The target is a polyketide cyclase from Bacteroidota.

Target sequence: MVSFASLKQTIMYLKSILLTVNSLIISAGLFAQNNGKMKSINNKAPVKCSKSITINASSERVWKILTDIDNWNTWQTEIHNPKLNGELLPETTFDWKTGGVKIHSTLHTVEPFKRFGWTGKATGMFAIHNWTLTEINGQTMVTVDESMDGFLAKLFKKSFNKNLEKGMHTWLELLKKECEK

Starting binder: EDDDAVFDIDMDDMSPEDRELVRELKELIRKVANAGSDEEREEAMRELKRFVKKNPNHESGDLIMNIISSIFR

Co-folded model of the target and the binder:
Amino acid sequence: MVSFASLKQTIMYLKSILLTVNSLIISAGLFAQNNGKMKSINNKAPVKCSKSITINASSERVWKILTDIDNWNTWQTEIHNPKLNGELLPETTFDWKTGGVKIHSTLHTVEPFKRFGWTGKATGMFAIHNWTLTEINGQTMVTVDESMDGFLAKLFKKSFNKNLEKGMHTWLELLKKECEK
Amino acid sequence: EDDDAVFDIDMDDMSPEDRELVRELKELIRKVANAGSDEEREEAMRELKRFVKKNPNHESGDLIMNIISSIFR
Repeated sequence: MVSFASLKQTIMYLKSILLTVNSLIISAGLFAQNNGKMKSINNKAPVKCSKSITINASSERVWKILTDIDNWNTWQTEIHNPKLNGELLPETTFDWKTGGVKIHSTLHTVEPFKRFGWTGKATGMFAIHNWTLTEINGQTMVTVDESMDGFLAKLFKKSFNKNLEKGMHTWLELLKKECEK
Repeated sequence: EDDDAVFDIDMDDMSPEDRELVRELKELIRKVANAGSDEEREEAMRELKRFVKKNPNHESGDLIMNIISSIFR
């Protein structure tokens, strides 16, 4: 008679294998979808901002500076300890610090010279942060968009909207300065 | 989602007083997230809001508002 303990171990191993395979299949499917589609900000979010600036540089130069995450701290004075955790591709994560807060972000869009976007998640907060580059006559229009959802965003929306607007302005001015050196 | 995912604050350079404020802030955020009813959630949200506004012009109050505002940058 096969023991019940041996059968339970076999069932647990099979369940573990099935969960692992299903997780891998789900991850592969989501990765393929994310590679082909830009994630838009939530226009109904309690906190959101969109700003643009024209930079006197090619989109290639702007792209290289903007996406060099490991070196953001050399020109973006509010950012500390930036670290890209792999290749510059969708689903790669990066870690960085601003305002004394360590942030873990996930790239959702990497379209060279055109679009760059990430998400950030924490309890009570979800953010979508997007960049769009459009080159015309040797200059690049850069648009940055962000939306923030969650109970913290709702609870403190006035402060978040004010600080997001200031933060986006700072991002764009520092990027312009660095690109135009 | 995880306890550490509330937000991860670099406390290495903080005073013991500031570290305690950050720990209290994180606990209040967890209370909102873990509330078992709408009534518990609303009370926890009022407590969190009161904590953040308690010292708006004090150095510690500025720290708390800066931390909250930086979560999304």

Every structure and effect here is computed, so each verdict comes from a prediction rather than an experiment.

## Mutant 1

Q: What does A33V do in the binder's first helix?

A: The calculation strongly disfavors it, so the start remains the working design. A33 only grazes target T123 and F151, and valine yields no reliable pose. There may be too little room for a branched side chain.

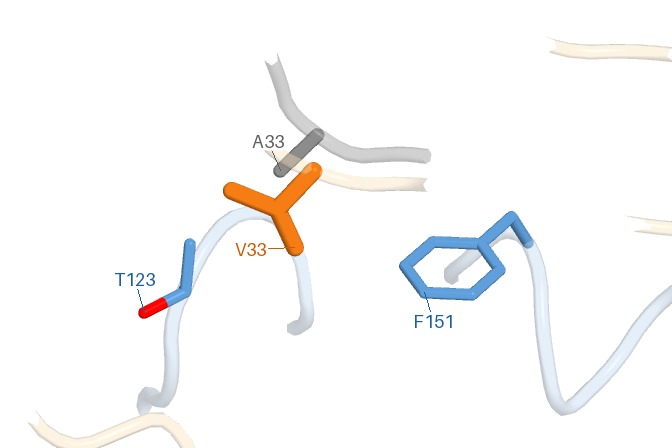
A33V near target T123 and F151, with the old side chain gray, the new one orange and target residues blue. Each close-up shows one of several predicted models, with close polar atoms joined by dashes; the text counts only contacts that most of the models share.

## Mutant 2

Q: How does M45K+S70N, in the second and third helices, compare?

A: It is superior by the score and becomes the working design. Binder position 45 still rests on target L155, plausibly through lysine's hydrocarbon stem, and position 70 stays against target G99. These contacts do not explain the gain, and neither edit can be credited alone.

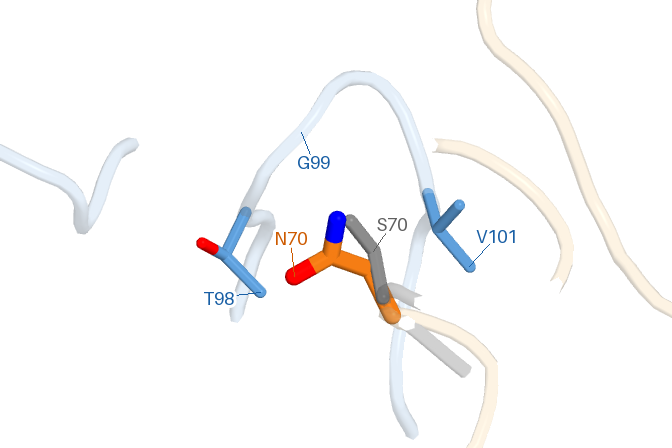
S70N with target T98, G99 and V101.

## Mutant 3

Q: What follows from I29L in the first helix?

A: This mutant is far inferior by the score and is dropped. I29 nestles against target T123, F151 and L152, whereas leucine gives no dependable complex. The two are equal in size, so the position of the branch probably matters.

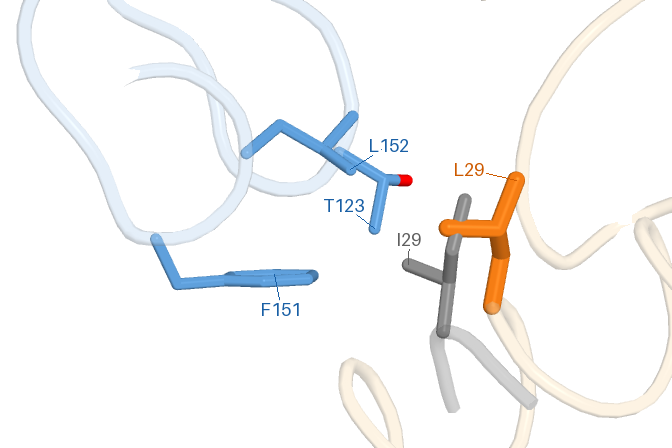
I29L with target T123, F151 and L152.

## Mutant 4

Q: What happens with N70E in the third helix?

A: It is heavily disfavored by the calculation, and N70 stays. Glutamate keeps the contact with target G99 and reaches T98, while binder V6 leaves target T123. A negative charge with no evident partner may be costly beside this loop.

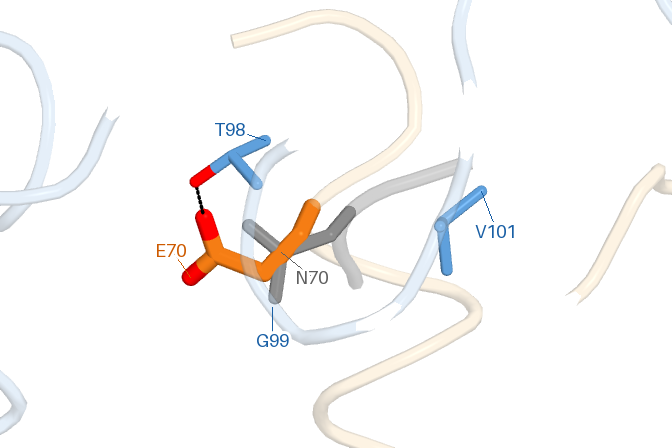
N70E beside target T98, G99 and V101.

## Mutant 5

Q: How does V6S+R73K, in the binder's terminal loops, fare?

A: The score ranks it inferior, so it is set aside. Binder residue 6 trades packing on target T123 for hydrogen bonds to the backbone of H104 and K121. K73 retains arginine's salt bridge to target E78 but not its contact with G167. The pose shifts and binder S69 loses its hydrogen bond to target N163, so the new bonds may not repay what is disturbed.

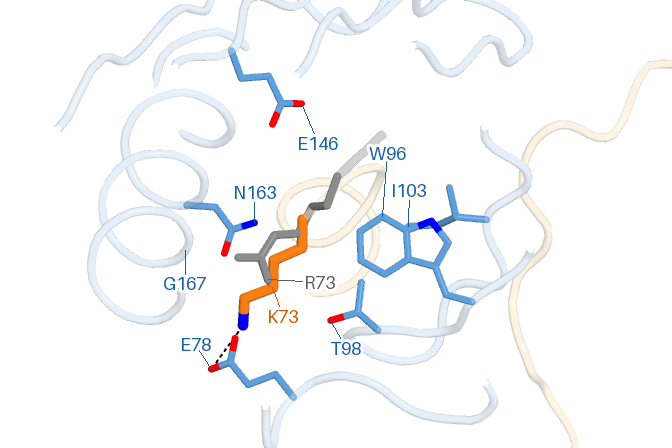
R73K with target residues including E78, E146 and G167.

## Mutant 6

Q: What about L48I+R73V, in the second helix and at the C-terminus?

A: The calculation disfavors the pair, and neither is kept. I48 adds target L155 to leucine's contact with F156, while binder K45 moves from L155 to F151. Uncharged V73 still touches target G167 but gives up the E78 salt bridge. That loss may contribute, although neither edit is tested alone.

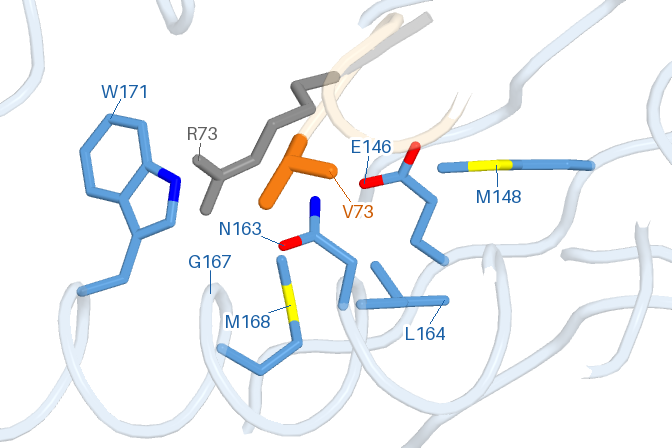
R73V with target residues including E146, G167 and M168.

## Mutant 7

Q: What is the effect of F72A in the C-terminal loop?

A: Strongly favored by the calculation, it becomes the working design. Phenylalanine lies against target K121, A122 and M125, and alanine keeps K121 and M125. Binder R73 leaves target E78 for W96 and a salt bridge with E146, while binder I9 and M65 gain target G100 and F156 respectively. Removing the ring seems to let the tail settle better, despite some lost hydrogen bonds.

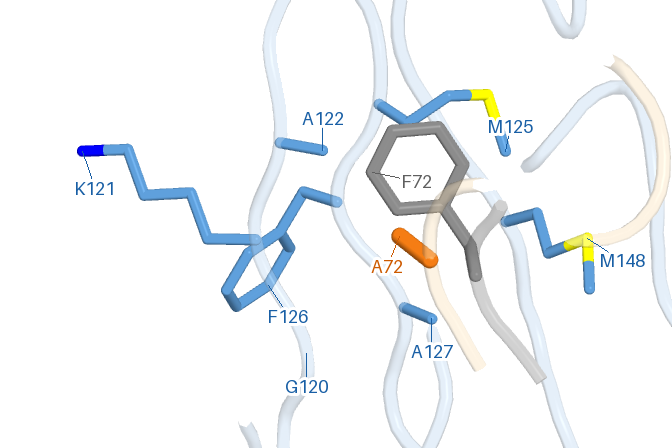
F72A with target residues including K121, A122 and M125.

## Mutant 8

Q: Where does I68V+A72V, in the third helix and the tail, lead?

A: The score is about level, so the working design stands. V68 touches target F156 and F160 just as isoleucine does. V72 adds target A122, A127 and M148, but binder K49 loses target L155 and F156. A small branched residue appears tolerable at 72, though the edits could offset each other.

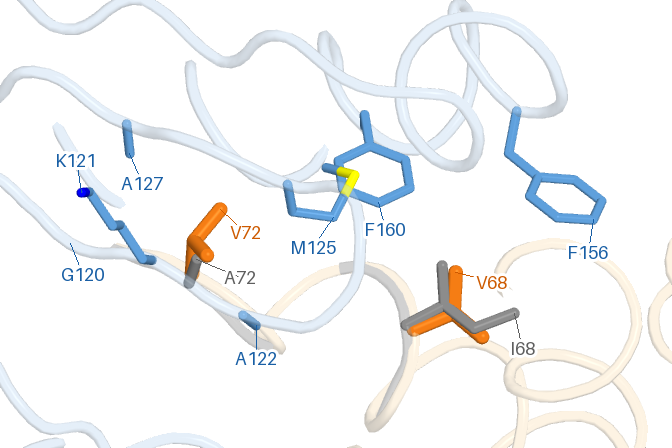
I68V+A72V with target residues including A122, A127, F156 and F160.

## Mutant 9

Q: How does I67Y+R73Y, also in the third helix and tail, turn out?

A: It proves far inferior by the score and is discarded. I67 packs against target V101, which tyrosine merely brushes. Y73 abandons arginine's site at target W96 and E146, instead hydrogen-bonding to E78 and lying against T98, G167, M168 and W171. Either ring may be a poor fit for the original site.

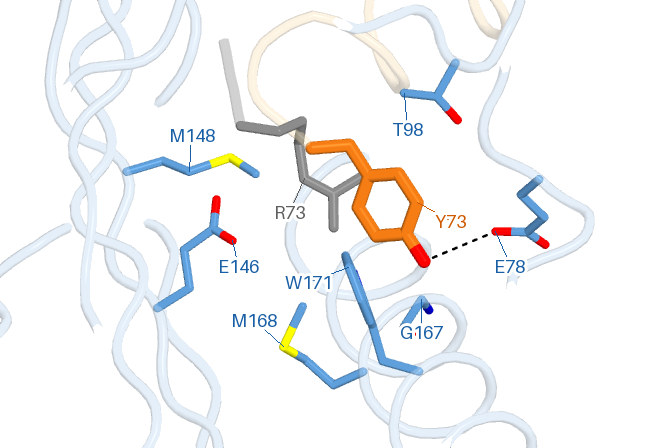
R73Y with target residues including E78, E146, M168 and W171.

## Mutant 10

Q: What comes of I67M+S69N in the third helix?

A: The calculation disfavors it by a wide margin, and both edits are dropped. M67 maintains the contact with target V101. N69 keeps serine's contacts with target N163 and adds a hydrogen bond to S159. However, binder I9 loses target G100, and binder R73 loses target S105 and M148. Those losses may matter, but the cause is unclear.

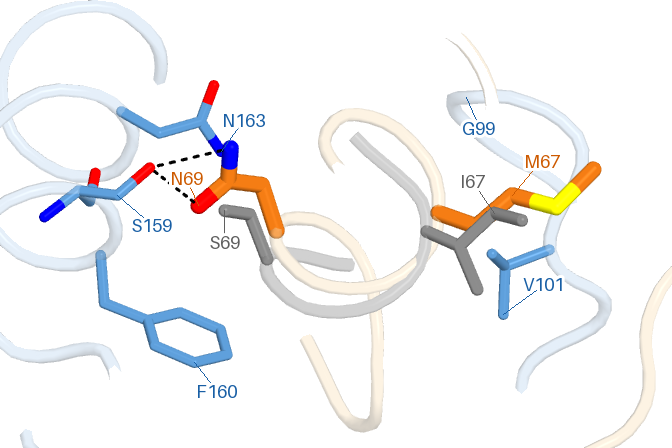
I67M+S69N with target G99, V101, S159, F160 and N163.

## Mutant 11

Q: What does I67V do on its own?

A: The calculation is essentially indifferent, and I67 is retained. Both side chains rest on target V101, suggesting that a compact, branched hydrophobic residue is enough here.

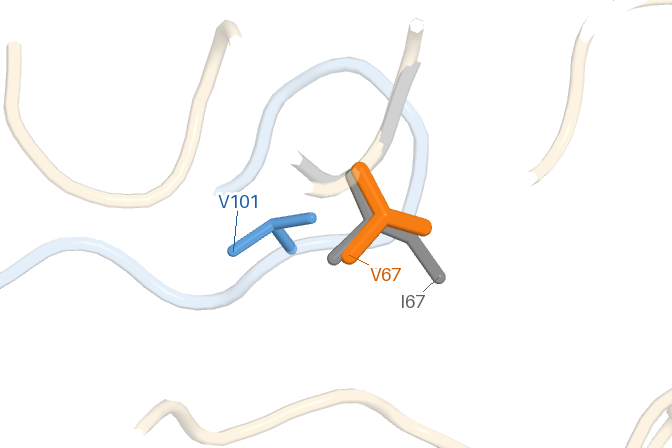
I67V beside target V101, with the old binder laid onto the new pose.

## Mutant 12

Q: How does V6T in the N-terminal loop compare?

A: The score hardly moves, so V6 stays. Valine now only skims target A122 and T123, and the similarly shaped threonine skims these plus V101, K102 and K121. Such light contact probably leaves little to gain or lose.

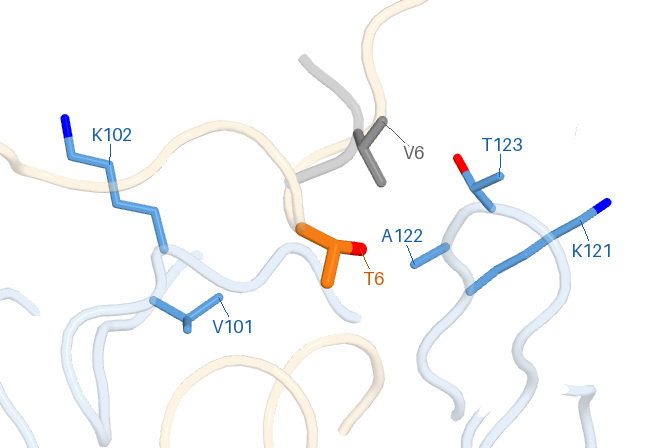
V6T near target V101, K102, K121, A122 and T123, with the old binder laid onto the new pose.

## Mutant 13

Q: What results from I68M+S69F in the third helix?

A: The pair is favored by the calculation and enters the working design. M68 keeps target F156 and F160 and extends to L152. F69 lacks serine's backbone hydrogen bond to target N163 but packs against M148, F160, N163 and L164. Fuller coverage of this largely hydrophobic surface is a likely reason, though the credit cannot be divided between the edits.

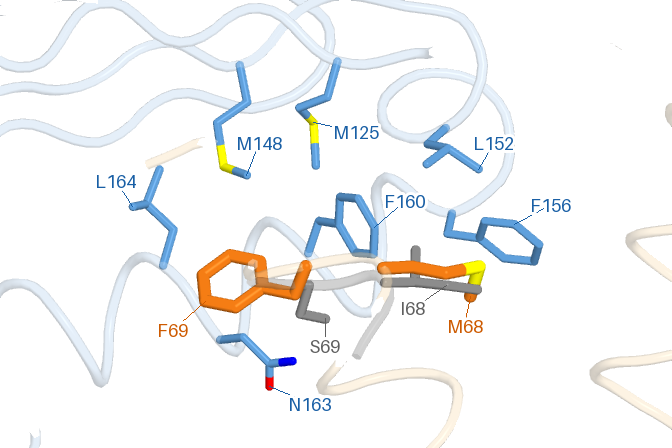
I68M+S69F with target residues including M148, L152, F156, F160 and L164.

## Mutant 14

Q: What is the effect of D13A in a binder loop?

A: It is neither superior nor inferior by the score, and is not adopted. Neither residue has lasting contact with the target, so this charge seems unimportant to the interface.

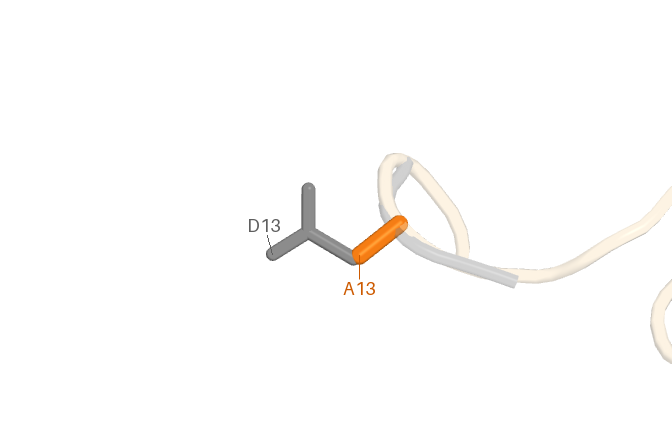
D13A, with no target residue close enough to draw.

## Mutant 15

Q: And D2Y, near the binder's N-terminus?

A: The calculation shows no real preference, and D2 remains. Like aspartate, the aromatic ring finds no stable partner on the target.

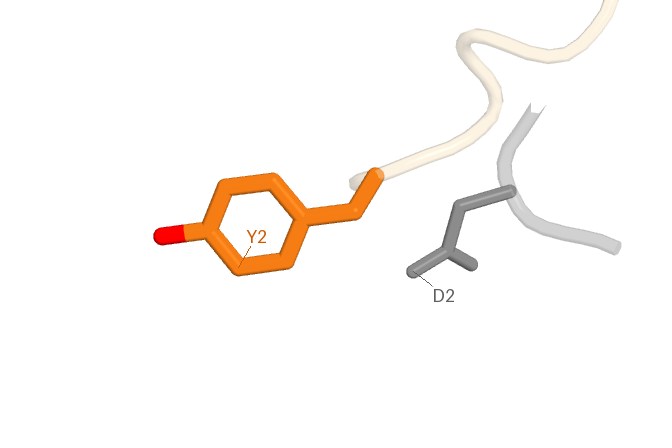
D2Y, with the old binder laid onto the new pose and no target residue close enough to draw.

## Mutant 16

Q: How does M65I+R73Q, in the third helix and at the C-terminus, fare?

A: It roughly ties with the working design, which is kept. I65 covers target F156, S159 and F160, as methionine does. Q73 loses target I103 but keeps W96 and the backbone hydrogen bond to W118, and replaces the E146 salt bridge with a hydrogen bond. In this pairing, a long polar side chain seems to suffice without a charge.

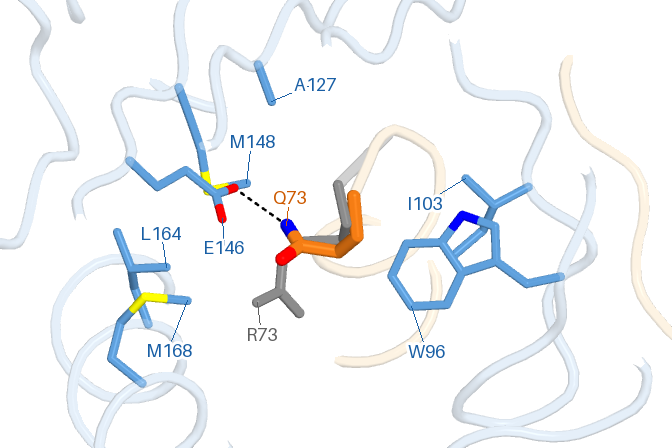
R73Q with target residues including W96, I103 and E146.

## What the target wants

The best design is mutant 13, which carries M45K, I68M, S69F, S70N and F72A. It is far superior to the start by the score, and its interface is predicted with confidence.

Final binder: EDDDAVFDIDMDDMSPEDRELVRELKELIRKVANAGSDEEREEAKRELKRFVKKNPNHESGDLIMNIMFNIAR

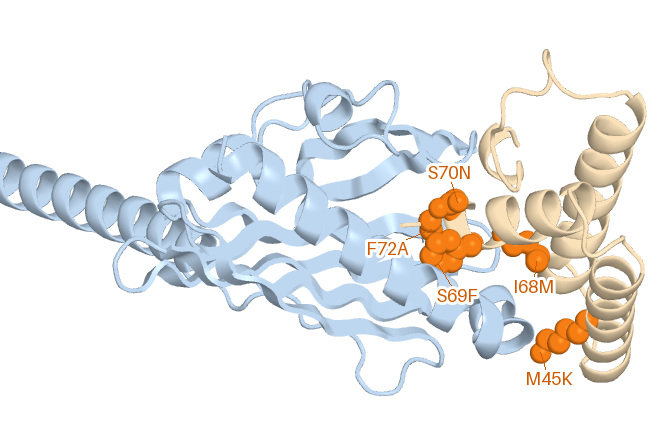
The final complex, with the target pale blue, the binder pale orange and side chains that differ from the start as orange spheres.

The predictions favor hydrophobic cover for the target's helical patch of F151, L152, L155, F156, F160 and L164. Binder I29, V32, L48, V52, M65, M68 and F69 supply it, helped by K45 and K49. On the target's strands, binder D8 pairs with the backbone of K102 and forms a salt bridge to it, while isoleucine or valine at binder 67 suits V101.

At the binder's C-terminal end, the predictions favor neutral asparagine over glutamate at 70, a small residue at 72, and arginine or perhaps glutamine at 73, reaching target W96, W118 and E146. They argue against I29L, A33V and phenylalanine at 72. Tyrosine at 67 or 73 and the I67M+S69N pair are also suspect, although these are only tested in combination.